Side-chain replacements in a minibinder against a DNA-binding protein

The target is a DNA-binding protein from Pseudomonadota, with the sequence: MALNPAFVHELSLLMQFDLSSTQQGLKVHSDAAPETVAAAARLFELGLTDHVDGGYLTPQGHEAAEALHMVRRKLGR

The starting minibinder, which is the first baseline, has the sequence: QSLREIAEEADENYNQYEADEAEYERAASGGVEQQVDLSPDESLYRLTRPDGTTRIFLRRDGKLYRLEKKQ

All structures and binding changes described here are computed predictions for each variant, not measurements.

The first trial changes binder Glu33 to Leu. The glutamate, in the binder's second strand, pairs its backbone with target Lys27 and hydrogen-bonds to target His29. When this replacement is applied, contact with the target is predicted to weaken, and the baseline stands. The variant cannot be placed reliably on the target, so the cause is unclear.

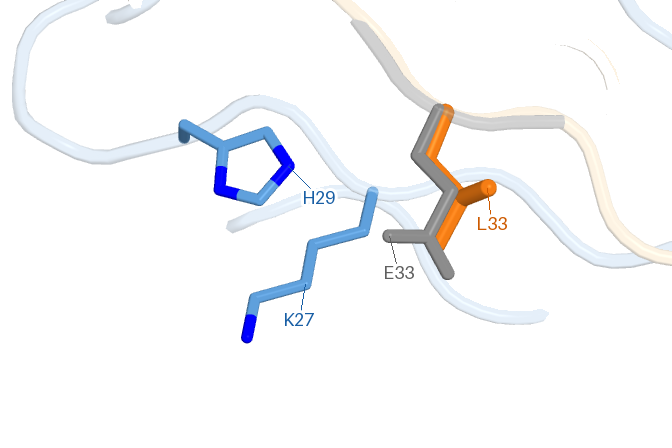
Binder Glu33 to Leu near target Lys27 and His29, with the old side chain gray, the new one orange and target residues blue. Dashes in these pictures mark polar contacts in a single prediction; the text follows the consensus of the predictions, so the two can differ.

Further along that strand, Val36, which grazes target Ser21, Gln23 and Gln24, is changed to Asn. This replacement is expected to leave affinity about the same and is not kept. Asn36 hydrogen-bonds to Ser21, and binder Asp37 gains backbone pairing with Gln23. These bonds may only repay the cost of displacing water.

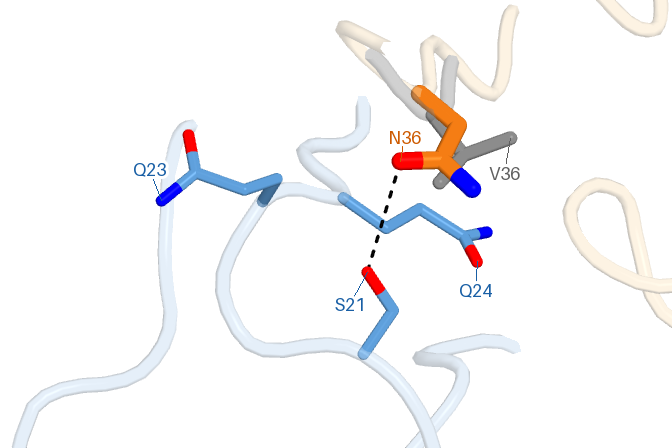
Binder Val36 to Asn, with target Ser21, Gln23 and Gln24.

The third trial changes binder Gln35 to His, where the strand pairs with the backbone of target Gly25. The replacement is a predicted gain for binding and enters the baseline. His35 keeps the pairing, lies against Gly25 and target Tyr56, and hydrogen-bonds to the tyrosine. Binder Asp37 gains bonds to target Gln23 and Tyr56, while binder Glu33 trades its His29 bond for packing against target Lys27. The flat imidazole ring probably fits this aromatic patch better than a flexible amide does.

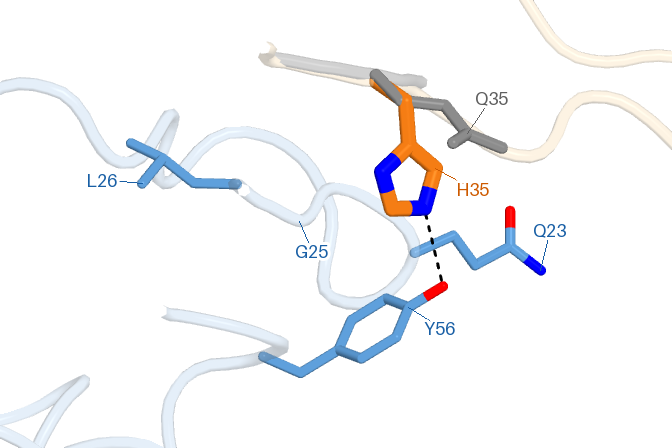
Binder Gln35 to His, with target Gln23, Gly25, Leu26 and Tyr56.

Binder Glu33, now both paired with and resting against target Lys27, is next changed to Lys. After this replacement, the modelled binder holds the target far more loosely than the baseline does, so Glu33 stays. No dependable bound structure emerges, although repulsion between the two lysines is a plausible cause.

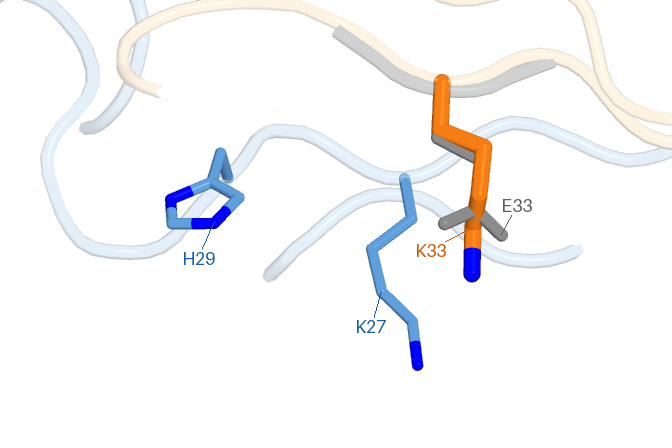
Binder Glu33 to Lys, with target Lys27 and His29.

The fifth trial combines binder Ala28 to Val, Val32 to Phe and Asp37 to Glu. Ala28, in the second helix, touches target His29; in the strand, Val32 touches target Leu26 and Asp37 bonds to target Gln23 and Tyr56. The model expects binding to fall sharply, and the set is discarded. Val28 still meets His29 and Phe32 adds target Gln16 and Val28, but Glu37 has no stable partner and binder His35 stops packing against Tyr56. Either crowding at position 32 or those losses could be responsible.

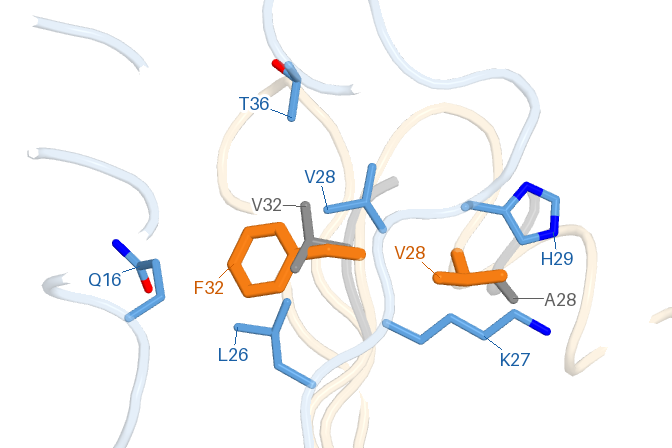
Binder Val32 to Phe and Ala28 to Val, with target Gln16, Leu26, Val28 and His29.

Binder Val36, which rests against target Gln24, is then changed to Leu. For this variant, the predicted strength of binding persists with little change, and valine is retained. Leu36 reaches target Gln23 as well, but extra hydrocarbon against these polar residues seems to offer little.

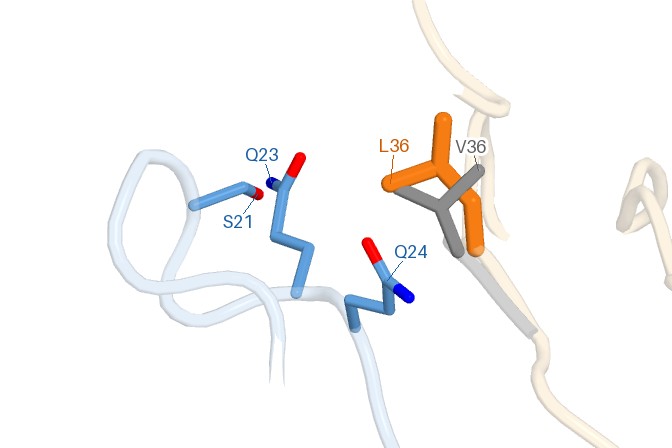
Binder Val36 to Leu, with target Ser21, Gln23 and Gln24.

The seventh trial joins binder Arg4 to Gly, Glu33 to Ile and Asp37 to Ala. Arg4, in the first helix, brushes target Ser21 and Gln23, Glu33 lies along target Lys27, and Asp37 bonds to target Gln23 and Tyr56. When these replacements are applied, modelled contact with the target strengthens, and all three pass into the baseline. Ile33 preserves the Lys27 contacts, while Gly4 and Ala37 make little or no contact. Binder Val32, His35 and Val36 gain packing against target Leu13, Leu26 and Gln23 respectively, though His35 loses its hydrogen bond to Tyr56. The strand may sit more snugly, but this trial alone cannot assign the credit.

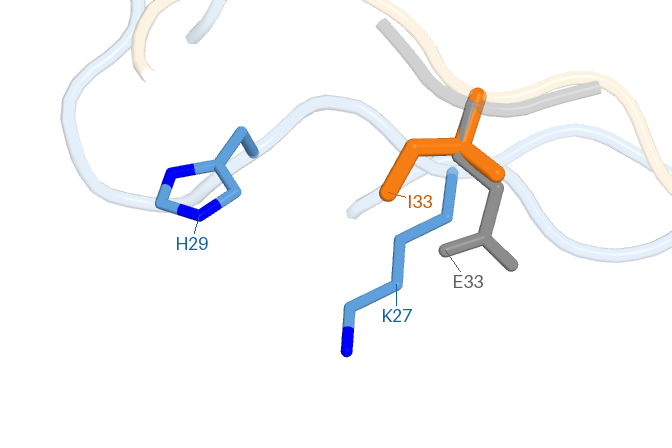
Binder Glu33 to Ile, with target Lys27 and His29.

The eighth trial returns only binder Ile33 to Glu, alongside target Lys27. The reversal is expected to lower affinity, so Ile33 remains. Glu33 makes the same Lys27 contacts and binder His35 regains its bond to target Tyr56, but the neighbouring packing of Val32 on target Leu13 and of His35 on target Leu26 disappears. Isoleucine therefore contributes in its own right, perhaps because its beta-branched side chain favors a strand conformation. That would also fit the earlier setbacks with leucine and lysine, which lack this branch.

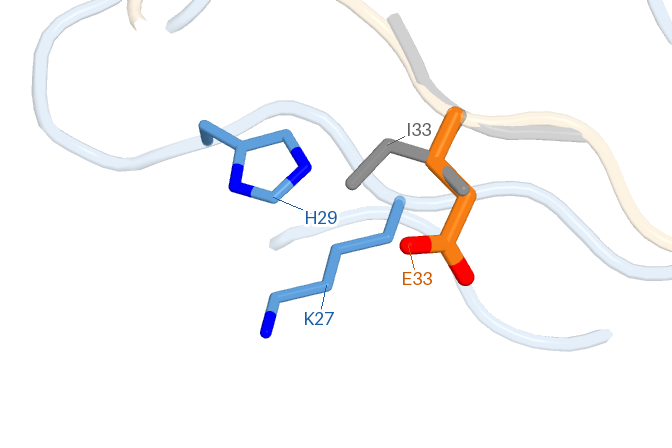
Binder Ile33 to Glu, with target Lys27 and His29.

Next, binder Gly31 to Thr, Val32 to Gln and Ile33 to Gln come together. Gly31, in the loop before the strand, pairs its backbone with target His29, Val32 touches target Leu13 and Leu26, and Ile33 lies along target Lys27. The combination is a large predicted loss for binding and is dropped. Its bound position is uncertain, and possible strain in the loop cannot be separated from the removal of nonpolar side chains.

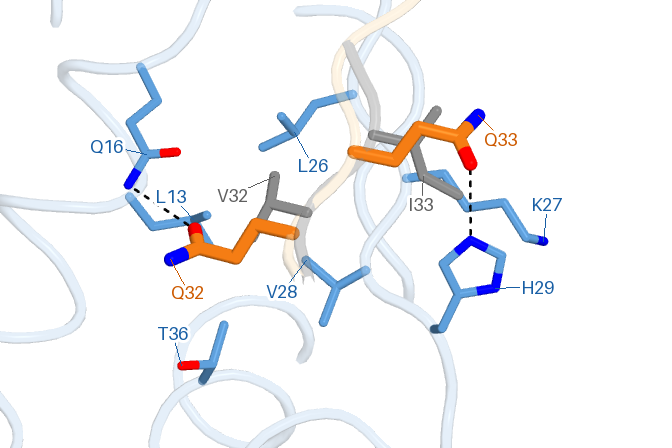
Binder Val32 to Gln and Ile33 to Gln, with target Leu13, Leu26 and Lys27.

The tenth trial changes binder Gly30 to Leu, at a loop position whose backbone hydrogen-bonds to target Asp31. After this replacement, the binder is predicted to hold on much more loosely than the baseline, which is retained. The model finds no convincing placement. The loop may need a backbone shape or a close approach that glycine most readily allows.

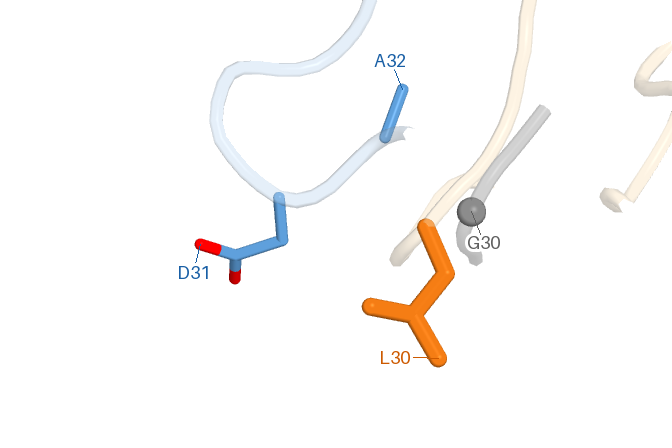
Binder Gly30 to Leu, with target Asp31 and Ala32.

The eleventh trial combines binder Val32 to Arg, Gln34 to Val and His35 to Gln. Val32 touches target Leu13 and Leu26, Gln34 bonds to the backbone of target Gln16, and His35 engages target Gly25, Leu26 and Tyr56. For this set, the model expects binding to fall steeply, and none is adopted. There is no trustworthy complex to inspect, but each replacement removes a side chain that faced the target, so any could contribute.

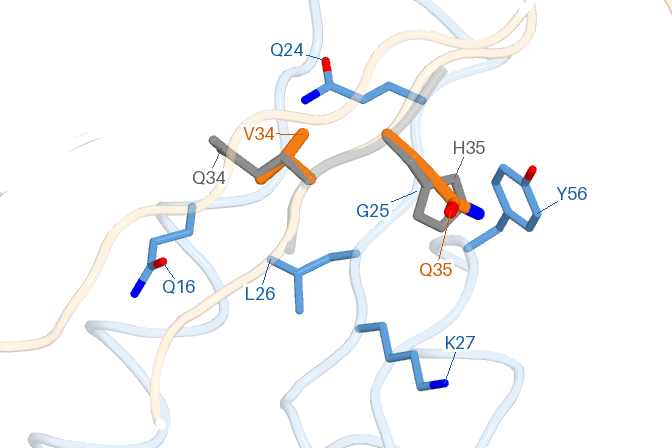
Binder His35 to Gln and Gln34 to Val, laid onto the baseline's pose, with target Gln16, Gly25, Leu26 and Tyr56.

Binder Gly30, with its backbone bond to target Asp31, is then changed to Tyr. For this variant, the computed strength of binding shrinks greatly, and glycine stays. Tyr30 leans on Asp31 without the hydrogen bond, binder Val32 leaves target Leu13, and binder Ala37 gains backbone pairing with target Gln23. Together with the leucine result, this suggests that the loop accommodates bulk poorly here.

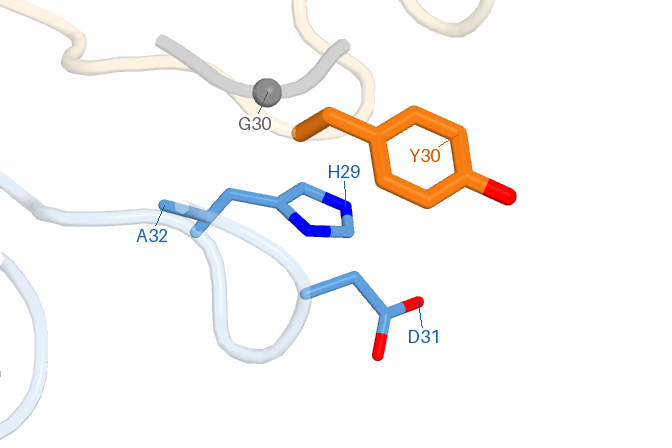
Binder Gly30 to Tyr, with target His29, Asp31 and Ala32.

The thirteenth trial changes binder Ser29 to Ala, Ile33 to Gln and His35 to Gln. Ser29 hydrogen-bonds from the loop to target Asp31, while the two strand residues cover target Gly25, Leu26, Lys27 and Tyr56. When these replacements are applied, predicted contact weakens severely, leaving the baseline in place. The bound arrangement is unresolved, but giving up the previously favorable Ile33 and His35 is a likely part of the explanation.

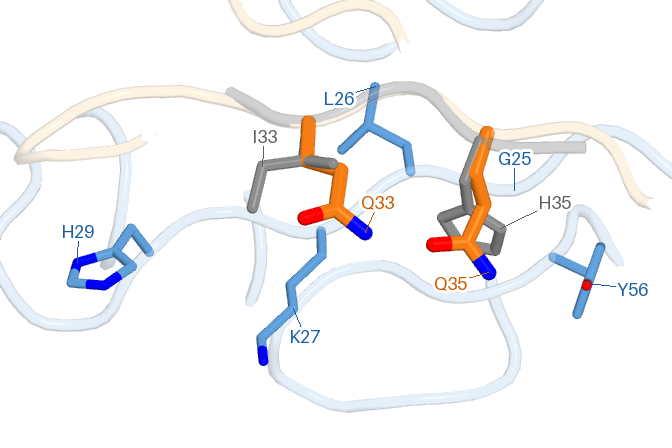
Binder His35 to Gln and Ile33 to Gln, with target Gly25, Leu26, Lys27 and Tyr56.

Binder Gln34, which hydrogen-bonds to the backbone of target Gln16, is next changed to Phe. This replacement is expected to lower affinity greatly and is set aside. The ring touches target Gln16, Phe17 and Leu26, and binder Ser2 and Val32 pick up target Asp18 and Val28 respectively. However, the Gln16 bond is gone and binder His35 no longer packs against Leu26. The added contacts apparently cannot make up for a well-placed polar anchor.

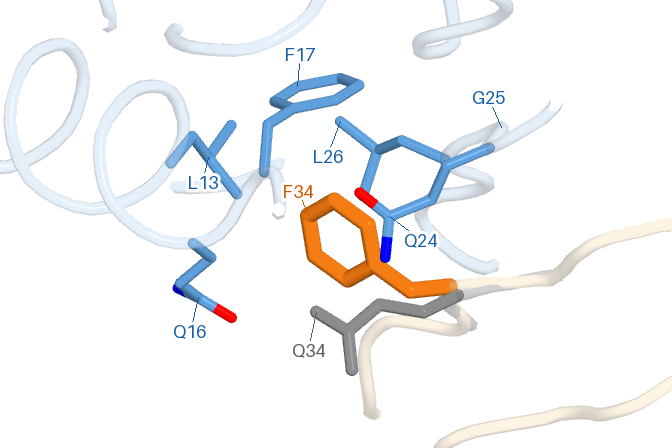
Binder Gln34 to Phe, with target Gln16, Phe17 and Leu26.

The fifteenth trial changes binder Ser29, a hydrogen-bond partner of target Asp31, to Arg. The replacement is a predicted gain for binding and joins the baseline. Arg29 gives up that bond and lies against target His29 and Asp31. Its long side chain probably covers more surface, and its positive charge may complement the aspartate.

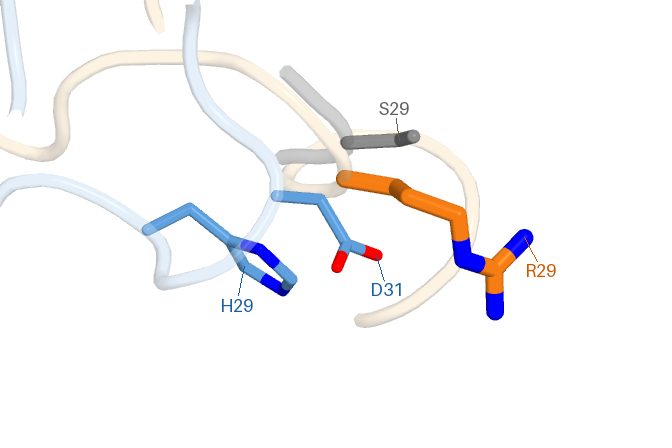
Binder Ser29 to Arg, with target His29 and Asp31.

Binder Val32, resting on target Leu26, is then changed to Tyr. After this replacement, the modelled binder grips the target far more loosely than the baseline does, so valine is kept. Tyr32 hydrogen-bonds to target Gln16 and touches it, Leu26 and Val28. Target Asp31 gains a bond to the backbone of binder Gly30 but loses its packing with binder Arg29. These contacts do not readily explain so large a loss, though a ring may be too bulky here, as the phenylalanine combination also hints.

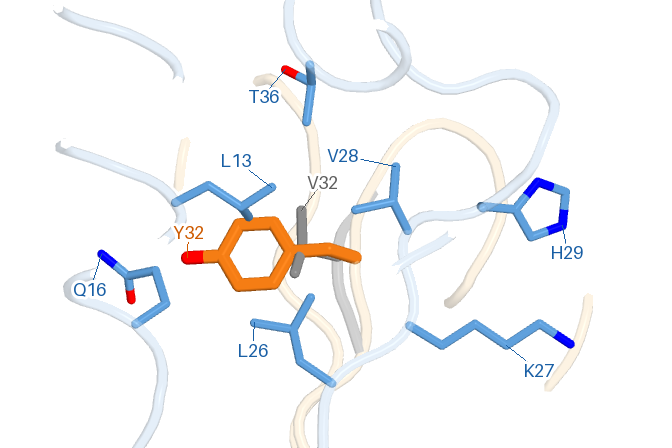
Binder Val32 to Tyr, with target Gln16, Leu26 and Val28.

The seventeenth trial changes binder Gly31 to Asn, where the loop pairs with the backbone of target His29. The model expects binding to fall markedly, and the baseline is unchanged. The pairing survives and binder Gly30 gains a backbone bond to target Asp31, so the contacts give no explanation. The loop may depend on glycine's conformational freedom.

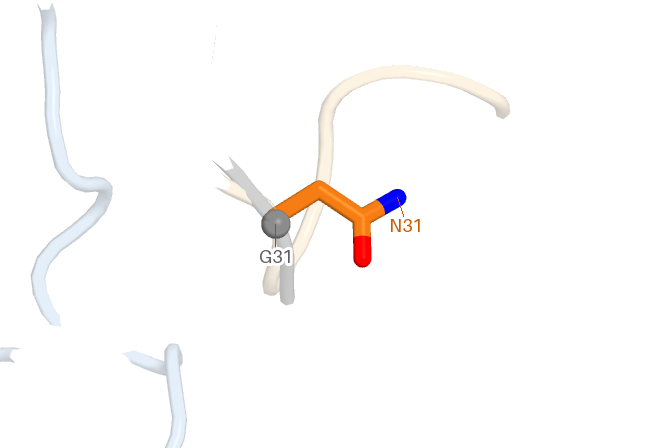
Binder Gly31 to Asn, with no target residue close enough to be drawn.

Binder Ile33, still lying along target Lys27, is changed to Glu again, now with Arg29 present. For this variant, the predicted strength of binding shrinks, and isoleucine is retained. The Lys27 contacts persist, and binder Gly30 and His35 gain bonds to target Asp31 and Tyr56 respectively. However, His35 loses its bond to the backbone of target Leu26, and binder Arg29 and Val36 lose packing against target Asp31 and Gln23. Once more, isoleucine appears to help seat its neighbours.

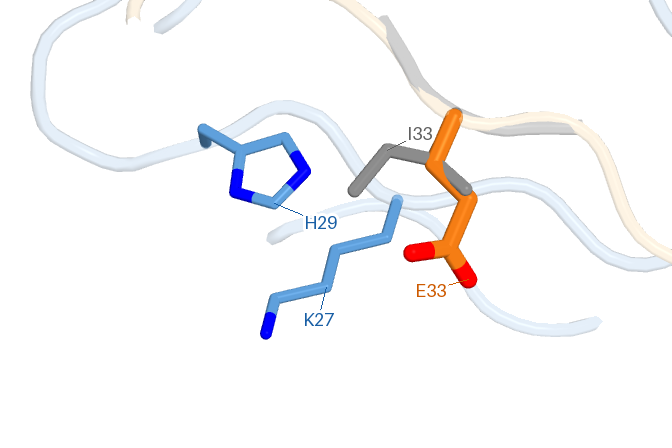
Binder Ile33 to Glu in the Arg29 background, with target Lys27 and His29.

The best design is the one from the fifteenth trial, carrying Arg4 to Gly, Ser29 to Arg, Glu33 to Ile, Gln35 to His and Asp37 to Ala. Its interface is modelled with confidence, and it is predicted to bind far better than the starting design. Its sequence is: QSLGEIAEEADENYNQYEADEAEYERAARGGVIQHVALSPDESLYRLTRPDGTTRIFLRRDGKLYRLEKKQ

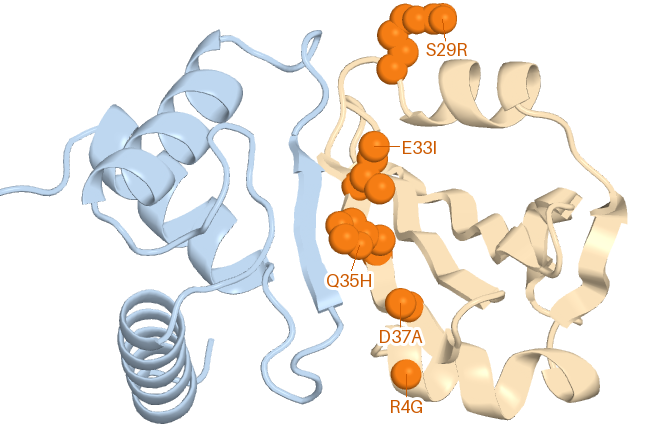
The whole final complex, with the target pale blue, the binder pale orange and side chains that differ from the start as orange spheres.

Overall, the predictions favor a binder whose loop and second strand pair with the target's backbone, through binder positions 31, 33 and 35 opposite target His29, Lys27 and Gly25. Along the strand, they favor a compact valine at 32 against target Leu26, a beta-branched isoleucine at 33, a glutamine at 34 to bond with the backbone of target Gln16, and a histidine at 35 against target Tyr56. In the loop, they favor arginine at 29 beside target His29 and Asp31, followed by glycines at 30 and 31. Binder position 36 tolerates asparagine or leucine, while the replacements at 4 and 37 are never tested alone.

The predictions argue against enlarging either loop glycine, placing an aromatic ring at 32 or 34, or using leucine or a charged residue at 33. Additional contacts alone are a poor guide, since several variants gain them while losing predicted affinity.